Researcher: A phenylalanine on a helix of our target, a tail fiber assembly protein from Gammaproteobacteria, meets several side chains of this nanobody at once.

Target sequence: MTNYNYSAAENKFYPTFLRSEYERSGSWPADCIDIPDAEFTEFTGMPPDGKVRSAGIDGLPMWGDAPTPTYAESVATADAQKQQLIEQANAYMNSKQWPGKAAMGRLTDSEKTKYNAWLDYLDALEAVDTTSAPDINWPTPPVV

Starting nanobody: EVQLVESGGGLVQAGGSLRLSCVASGITFDDYGTAWYRQPPGNERDWVATIVSDKTYYADSVKGRFTVSRDNAKNTLYLQMNSLEPEDTATYYCWDYEHQIWGQGTLVTVSS

What does the site look like?

Modeller: That is the target's F17, beside L18, E21 and Y22. The nanobody also reaches a strand bearing K12, F13 and P15, and a helix bearing F40 and T44. Numbering runs sequentially along each chain, without an antibody scheme. None of these binders has been made or tested, and all structures and binding effects are computed.

Researcher: What does Q100Y do? The binder's Q100, in CDR3, lies against the target's K12 and F13 and hydrogen bonds to the F13 backbone.

Modeller: Computed binding goes down, and the variant has no reliable placement on the target. A rigid ring may fit poorly where a slender polar chain reaches the backbone.

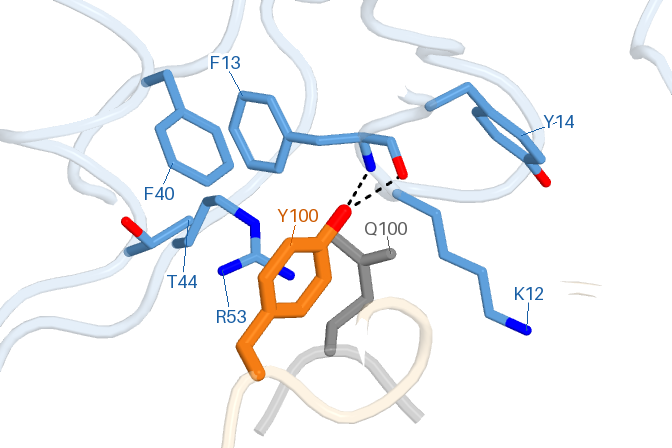
Q100Y near the target's K12, F13 and R53, with the old side chain gray, the new one orange and target residues blue. Throughout, dashed lines are the polar contacts of just the one model drawn; the text follows the consensus of the predictions, so the two can differ.

Researcher: And Q100A, trimming that same glutamine?

Modeller: It is predicted to impair binding, again leaving the pose uncertain. Alanine probably lacks the reach and polar tip this spot needs.

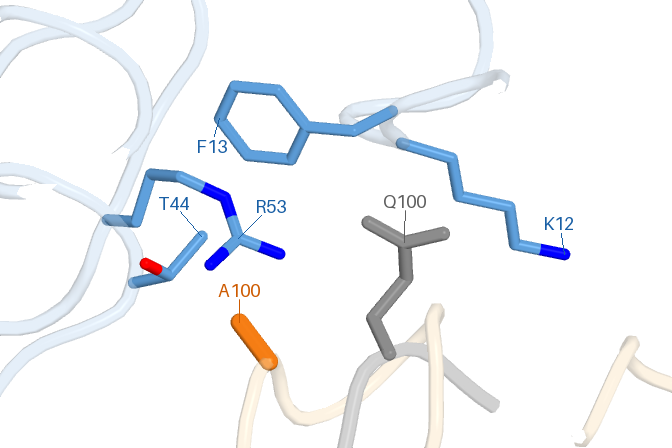
Q100A with the target's K12, F13 and R53.

Researcher: Q100E keeps glutamine's shape against K12 and F13 but adds a charge.

Modeller: Computed binding goes up, making this the working design. E100 keeps the K12 contact and the F13 backbone bond, and gains a salt bridge to the target's R53. That pairing likely explains the gain, even though the binder's Y97 loses touch with the target's Y4.

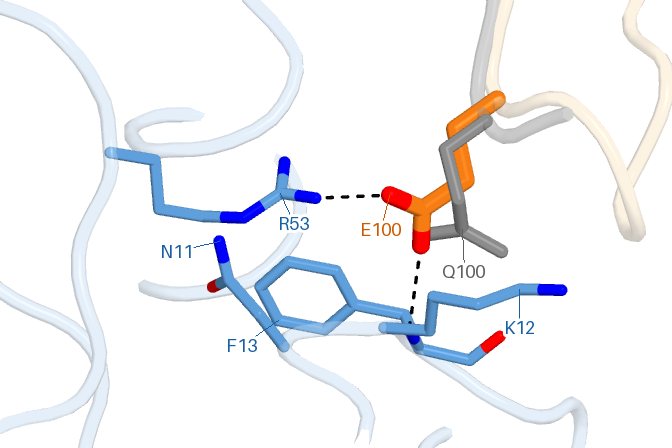
Q100E among the target's K12, F13 and R53.

Researcher: What about Y97R, in CDR3, where the tyrosine rests on the target's P15?

Modeller: Computed binding falls sharply, and no dependable pose emerges. Aromatic rings stack well on proline, and a flexible, charged arginine is probably a poor substitute.

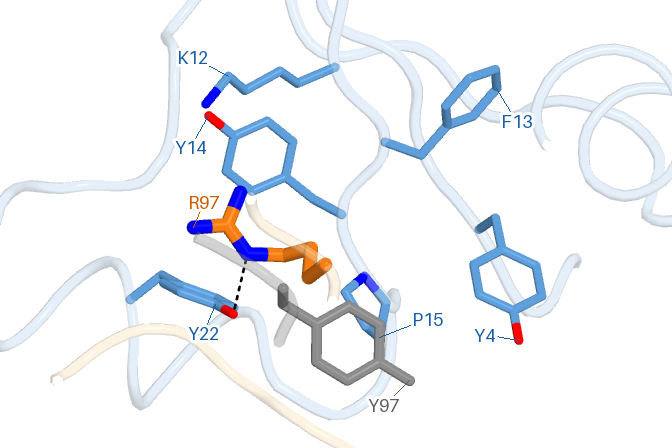
Y97R near the target's Y14 and P15.

Researcher: In CDR2, V52 touches the target's L18. How does V52Y fare?

Modeller: It is predicted to improve binding and joins the working design. The tyrosine spans L18, E21 and Y22, apparently covering helix surface that valine is too short to fill.

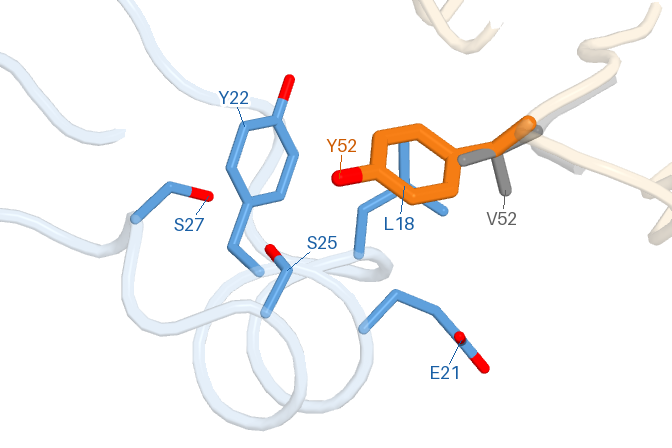
V52Y beside the target's L18, E21 and Y22.

Researcher: Take T50V, Y52W, Y97K and E98Y together. T50 touches F17, Y52 the helix and Y97 P15, while E98 makes a backbone hydrogen bond and a salt bridge with K12.

Modeller: The set is predicted to impair binding severely, with no trustworthy pose. Lysine at 97 is a suspect, given the arginine result, but these mutations can't be separated.

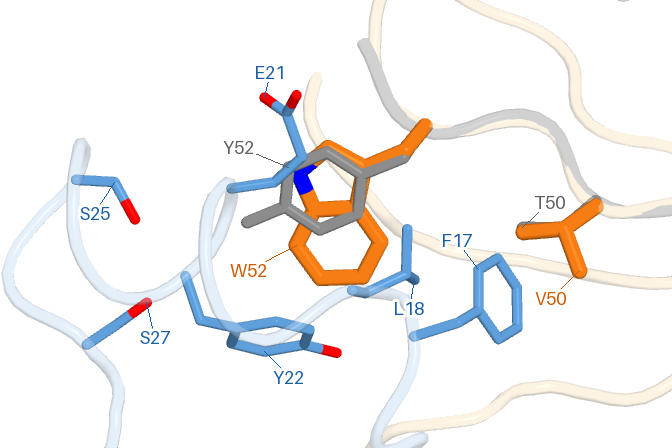
Y52W and T50V laid onto the earlier pose, near the target's F17, L18 and Y22.

Researcher: Y32L changes a CDR1 residue that starts out on Y22 and S27 but has no steady contact in the working design.

Modeller: Computed binding stays about level, so Y32 remains. Leucine makes no lasting contact either, which may be why the swap matters little.

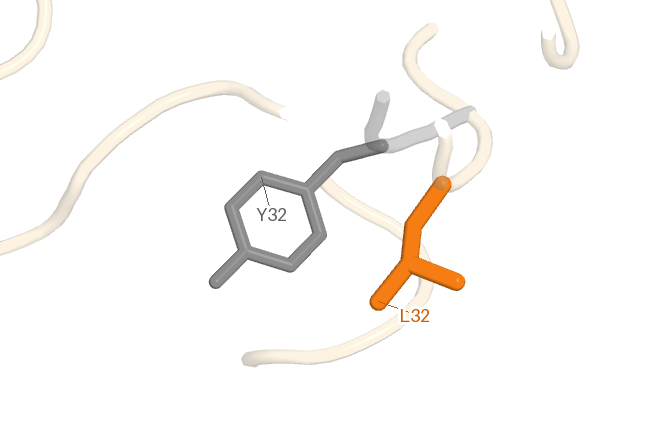
Y32L, with no target residue close enough to draw.

Researcher: And Y57Q? This CDR2 tyrosine lies on F17 and L18 and hydrogen bonds to E21.

Modeller: Computed binding drops steeply. Glutamine keeps only the F17 contact. The broad ring seems needed to cover both hydrophobic residues, and losing the E21 bond may add to the cost.

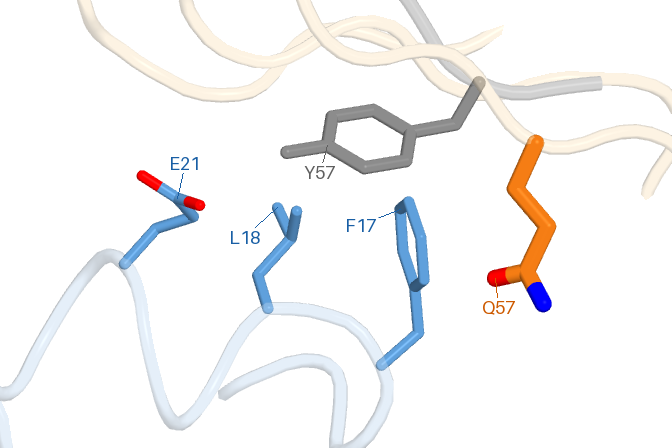
Y57Q facing the target's F17, L18 and E21.

Researcher: What if Y52R replaces the ring spanning L18, E21 and Y22?

Modeller: That is predicted to impair binding. Arginine still touches E21 and Y22 and hydrogen bonds to S25, but leaves L18. The new polar bond apparently doesn't repay the lost aromatic packing.

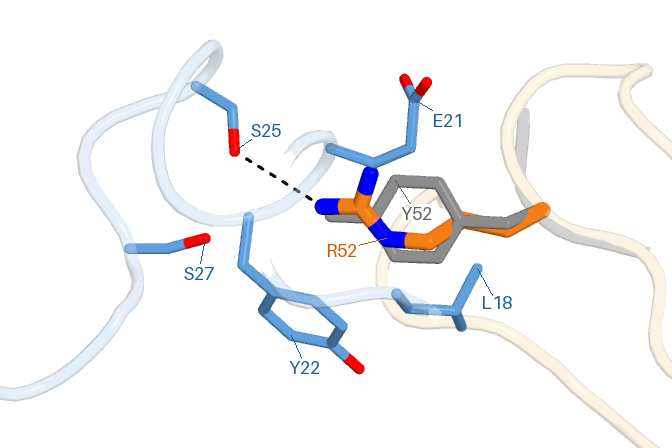
Y52R near the target's L18, E21, Y22 and S25.

Researcher: Now combine T50D, Y52R, Y57F and E98R. The first three old residues cover the helix from F17 to Y22, and E98 pairs with K12.

Modeller: Computed binding goes down. R52 hydrogen bonds to S25, S27 and the E21 backbone, and D50 shifts from F17 to L18. F57 keeps its packing but cannot bond to E21, and the salt bridges from position 98 to K12 and from the binder's K55 to E21 disappear. Those losses may outweigh the additions, though no single mutation can be blamed.

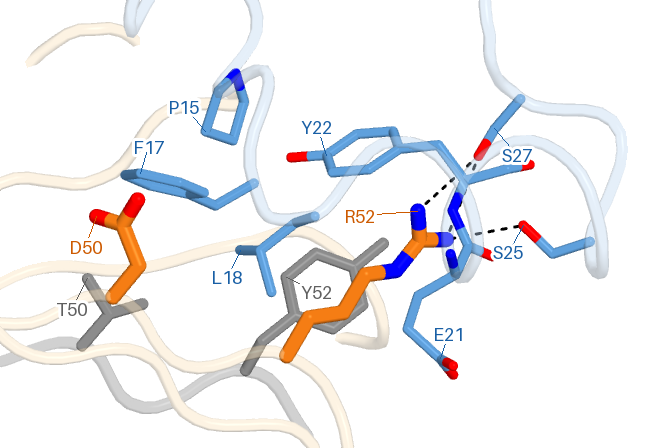
Y52R and T50D with the target's F17, L18, E21, S25 and S27.

Researcher: Y97Q puts an uncharged polar chain where the ring meets P15.

Modeller: The mutation is predicted to impair binding. Glutamine still touches P15 and bonds to the F13 backbone, while the binder's W102 gains a hydrogen bond to T44. I infer that a flat ring against proline is worth more than those bonds.

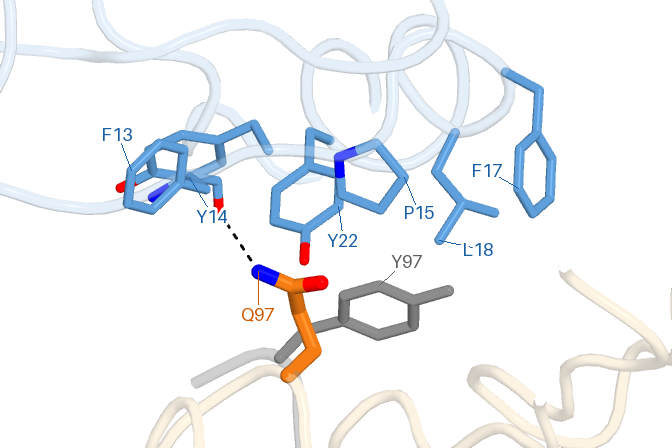
Y97Q beside the target's F13 and P15.

Researcher: How about T34M, Y52I, E98A and E100K? T34 has no steady contact, Y52 covers the helix, and the glutamates pair with K12 and R53.

Modeller: Computed binding goes far down, and the pose is unresolved. Lysine at 100 would face two positive target residues, a plausible cause among several.

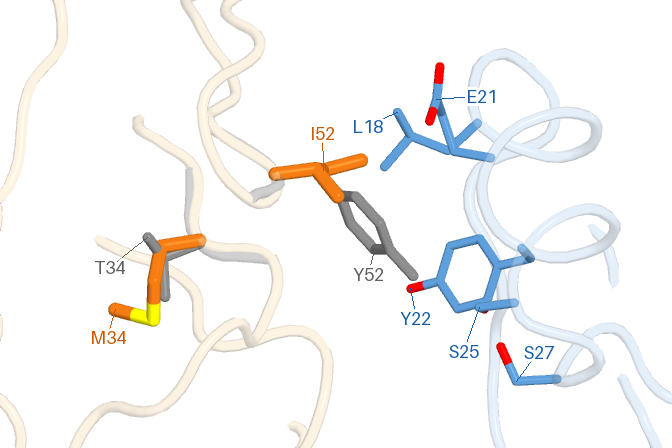
Y52I and T34M laid onto the earlier pose, near the target's L18, E21 and Y22.

Researcher: Consider D30S, Y32L, E98G and H99N. Of the old residues, only E98 holds the target steadily, at K12.

Modeller: Together they are predicted to improve binding, and all four enter the working design. G98 gives up the salt bridge but keeps the backbone bond to K12. L32 now lies against Y22 and bonds to it through the backbone, and Y52 gains a hydrogen bond to S25. N99 only grazes K12, and S30 has no steady contact. The loops may settle better, but the credit is shared, and Y32L alone was neutral.

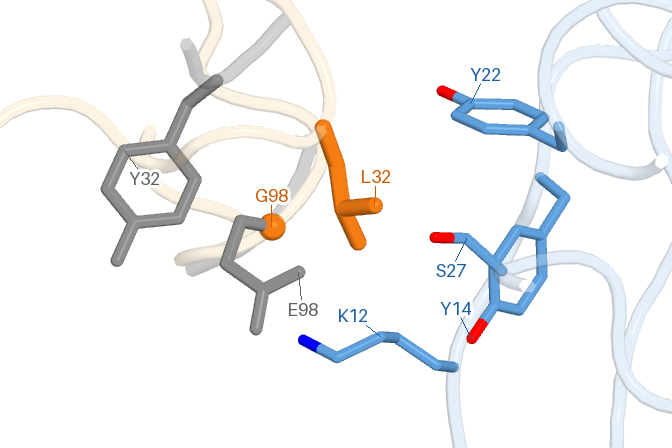
Y32L and E98G near the target's K12 and Y22.

Researcher: What of L32M, Y52M, Y97S and G98Y? The old residues hold Y22, the L18 to S25 stretch, P15 and K12, respectively.

Modeller: They are predicted to impair binding greatly, with no convincing pose. Removing the rings at both 52 and 97 probably contributes.

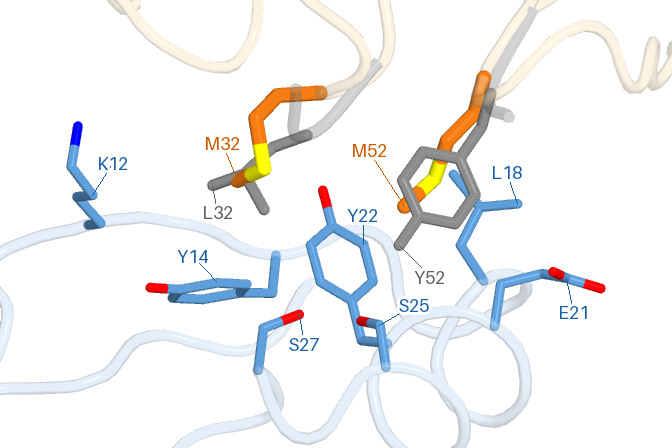
Y52M and L32M near the target's L18, E21 and Y22.

Researcher: G98A adds just a methyl group where the binder's backbone bonds to K12.

Modeller: Computed binding goes down. The bond survives, so the contacts don't explain it. Perhaps the loop prefers a conformation that glycine adopts more easily.

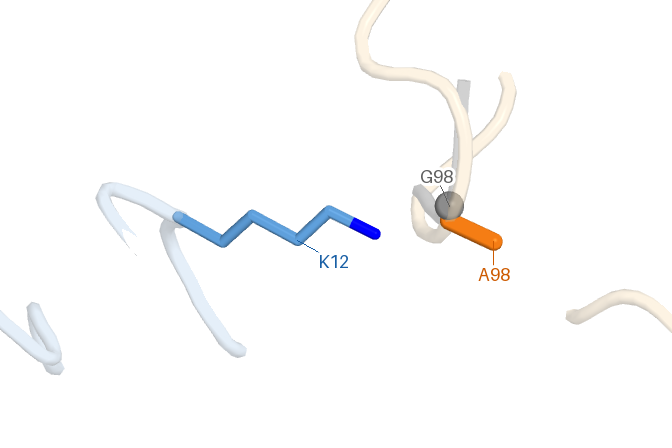
G98A beside the target's K12.

Researcher: And T50V alone, at the CDR2 threonine touching F17?

Modeller: Predicted binding is essentially unchanged, and T50 stays. Valine has a similar shape and also touches F17, suggesting the hydroxyl matters little.

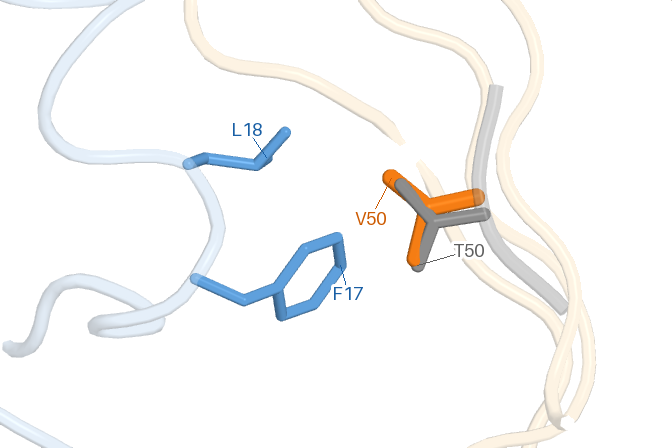
T50V near the target's F17 and L18.

Researcher: G98N offers a polar side chain at that backbone link to K12.

Modeller: It is predicted to impair binding. Asparagine keeps the link and adds a hydrogen bond to K12, but the binder's L32 loses its hold on Y22. A side chain here may disturb how the loops sit together.

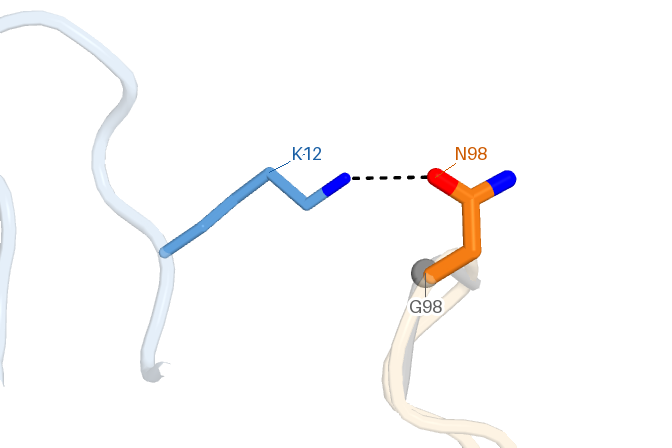
G98N with the target's K12.

Researcher: Take L32Y, T34N, Y52V and E100K. L32 holds Y22, T34 has no steady contact, Y52 covers the helix and E100 pairs with R53.

Modeller: Computed binding plunges, with no credible pose. Shrinking position 52 and reversing the charge at 100 undo two earlier gains, though neither is isolated here.

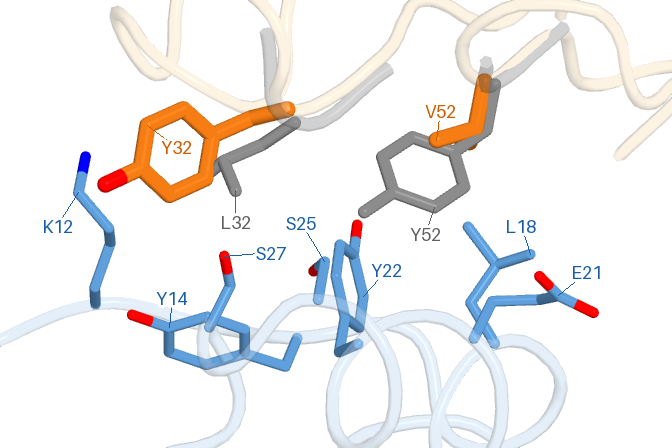
L32Y and Y52V laid onto the earlier pose, near the target's L18, E21 and Y22.

Researcher: Which design comes out best overall?

Modeller: The one carrying D30S, Y32L, V52Y, E98G, H99N and Q100E. Its predicted binding is far better than the start's, with moderate confidence in the modelled interface.

Final nanobody: EVQLVESGGGLVQAGGSLRLSCVASGITFSDLGTAWYRQPPGNERDWVATIYSDKTYYADSVKGRFTVSRDNAKNTLYLQMNSLEPEDTATYYCWDYGNEIWGQGTLVTVSS

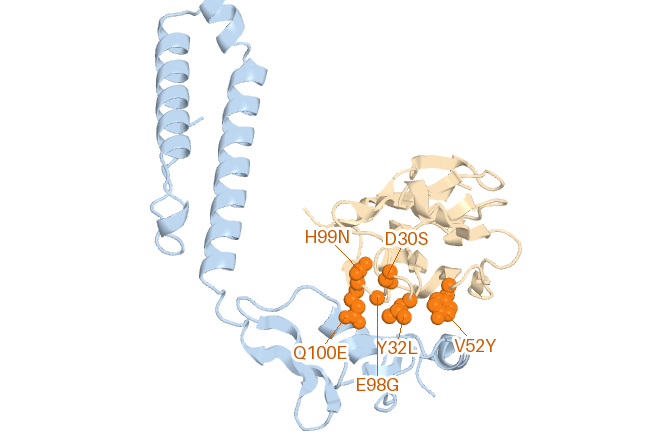
The final complex, with the target pale blue, the binder pale orange and mutated side chains as orange spheres.

Researcher: So what does this target want from a binder?

Modeller: The predictions favor tyrosines at binder position 57 over F17 and L18, at 52 along L18, E21 and Y22, and at 97 on P15. They favor glutamate at 100, reaching R53 and the F13 backbone, and glycine over alanine or asparagine at 98, where the backbone bonds to K12. Position 50 accepts threonine or valine, and leucine at 32 meets Y22 in the final combination. The binder's W47 on F17, Y37 on Y4, K55 on E21, and W95 and W102 on F40 and T44 also contribute contacts, but were never varied.

The predictions disfavor tyrosine or alanine at 100, and probably a positive charge there. Above all, they argue against trading the rings at 52, 57 and 97 for flexible polar side chains, even ones that add hydrogen bonds.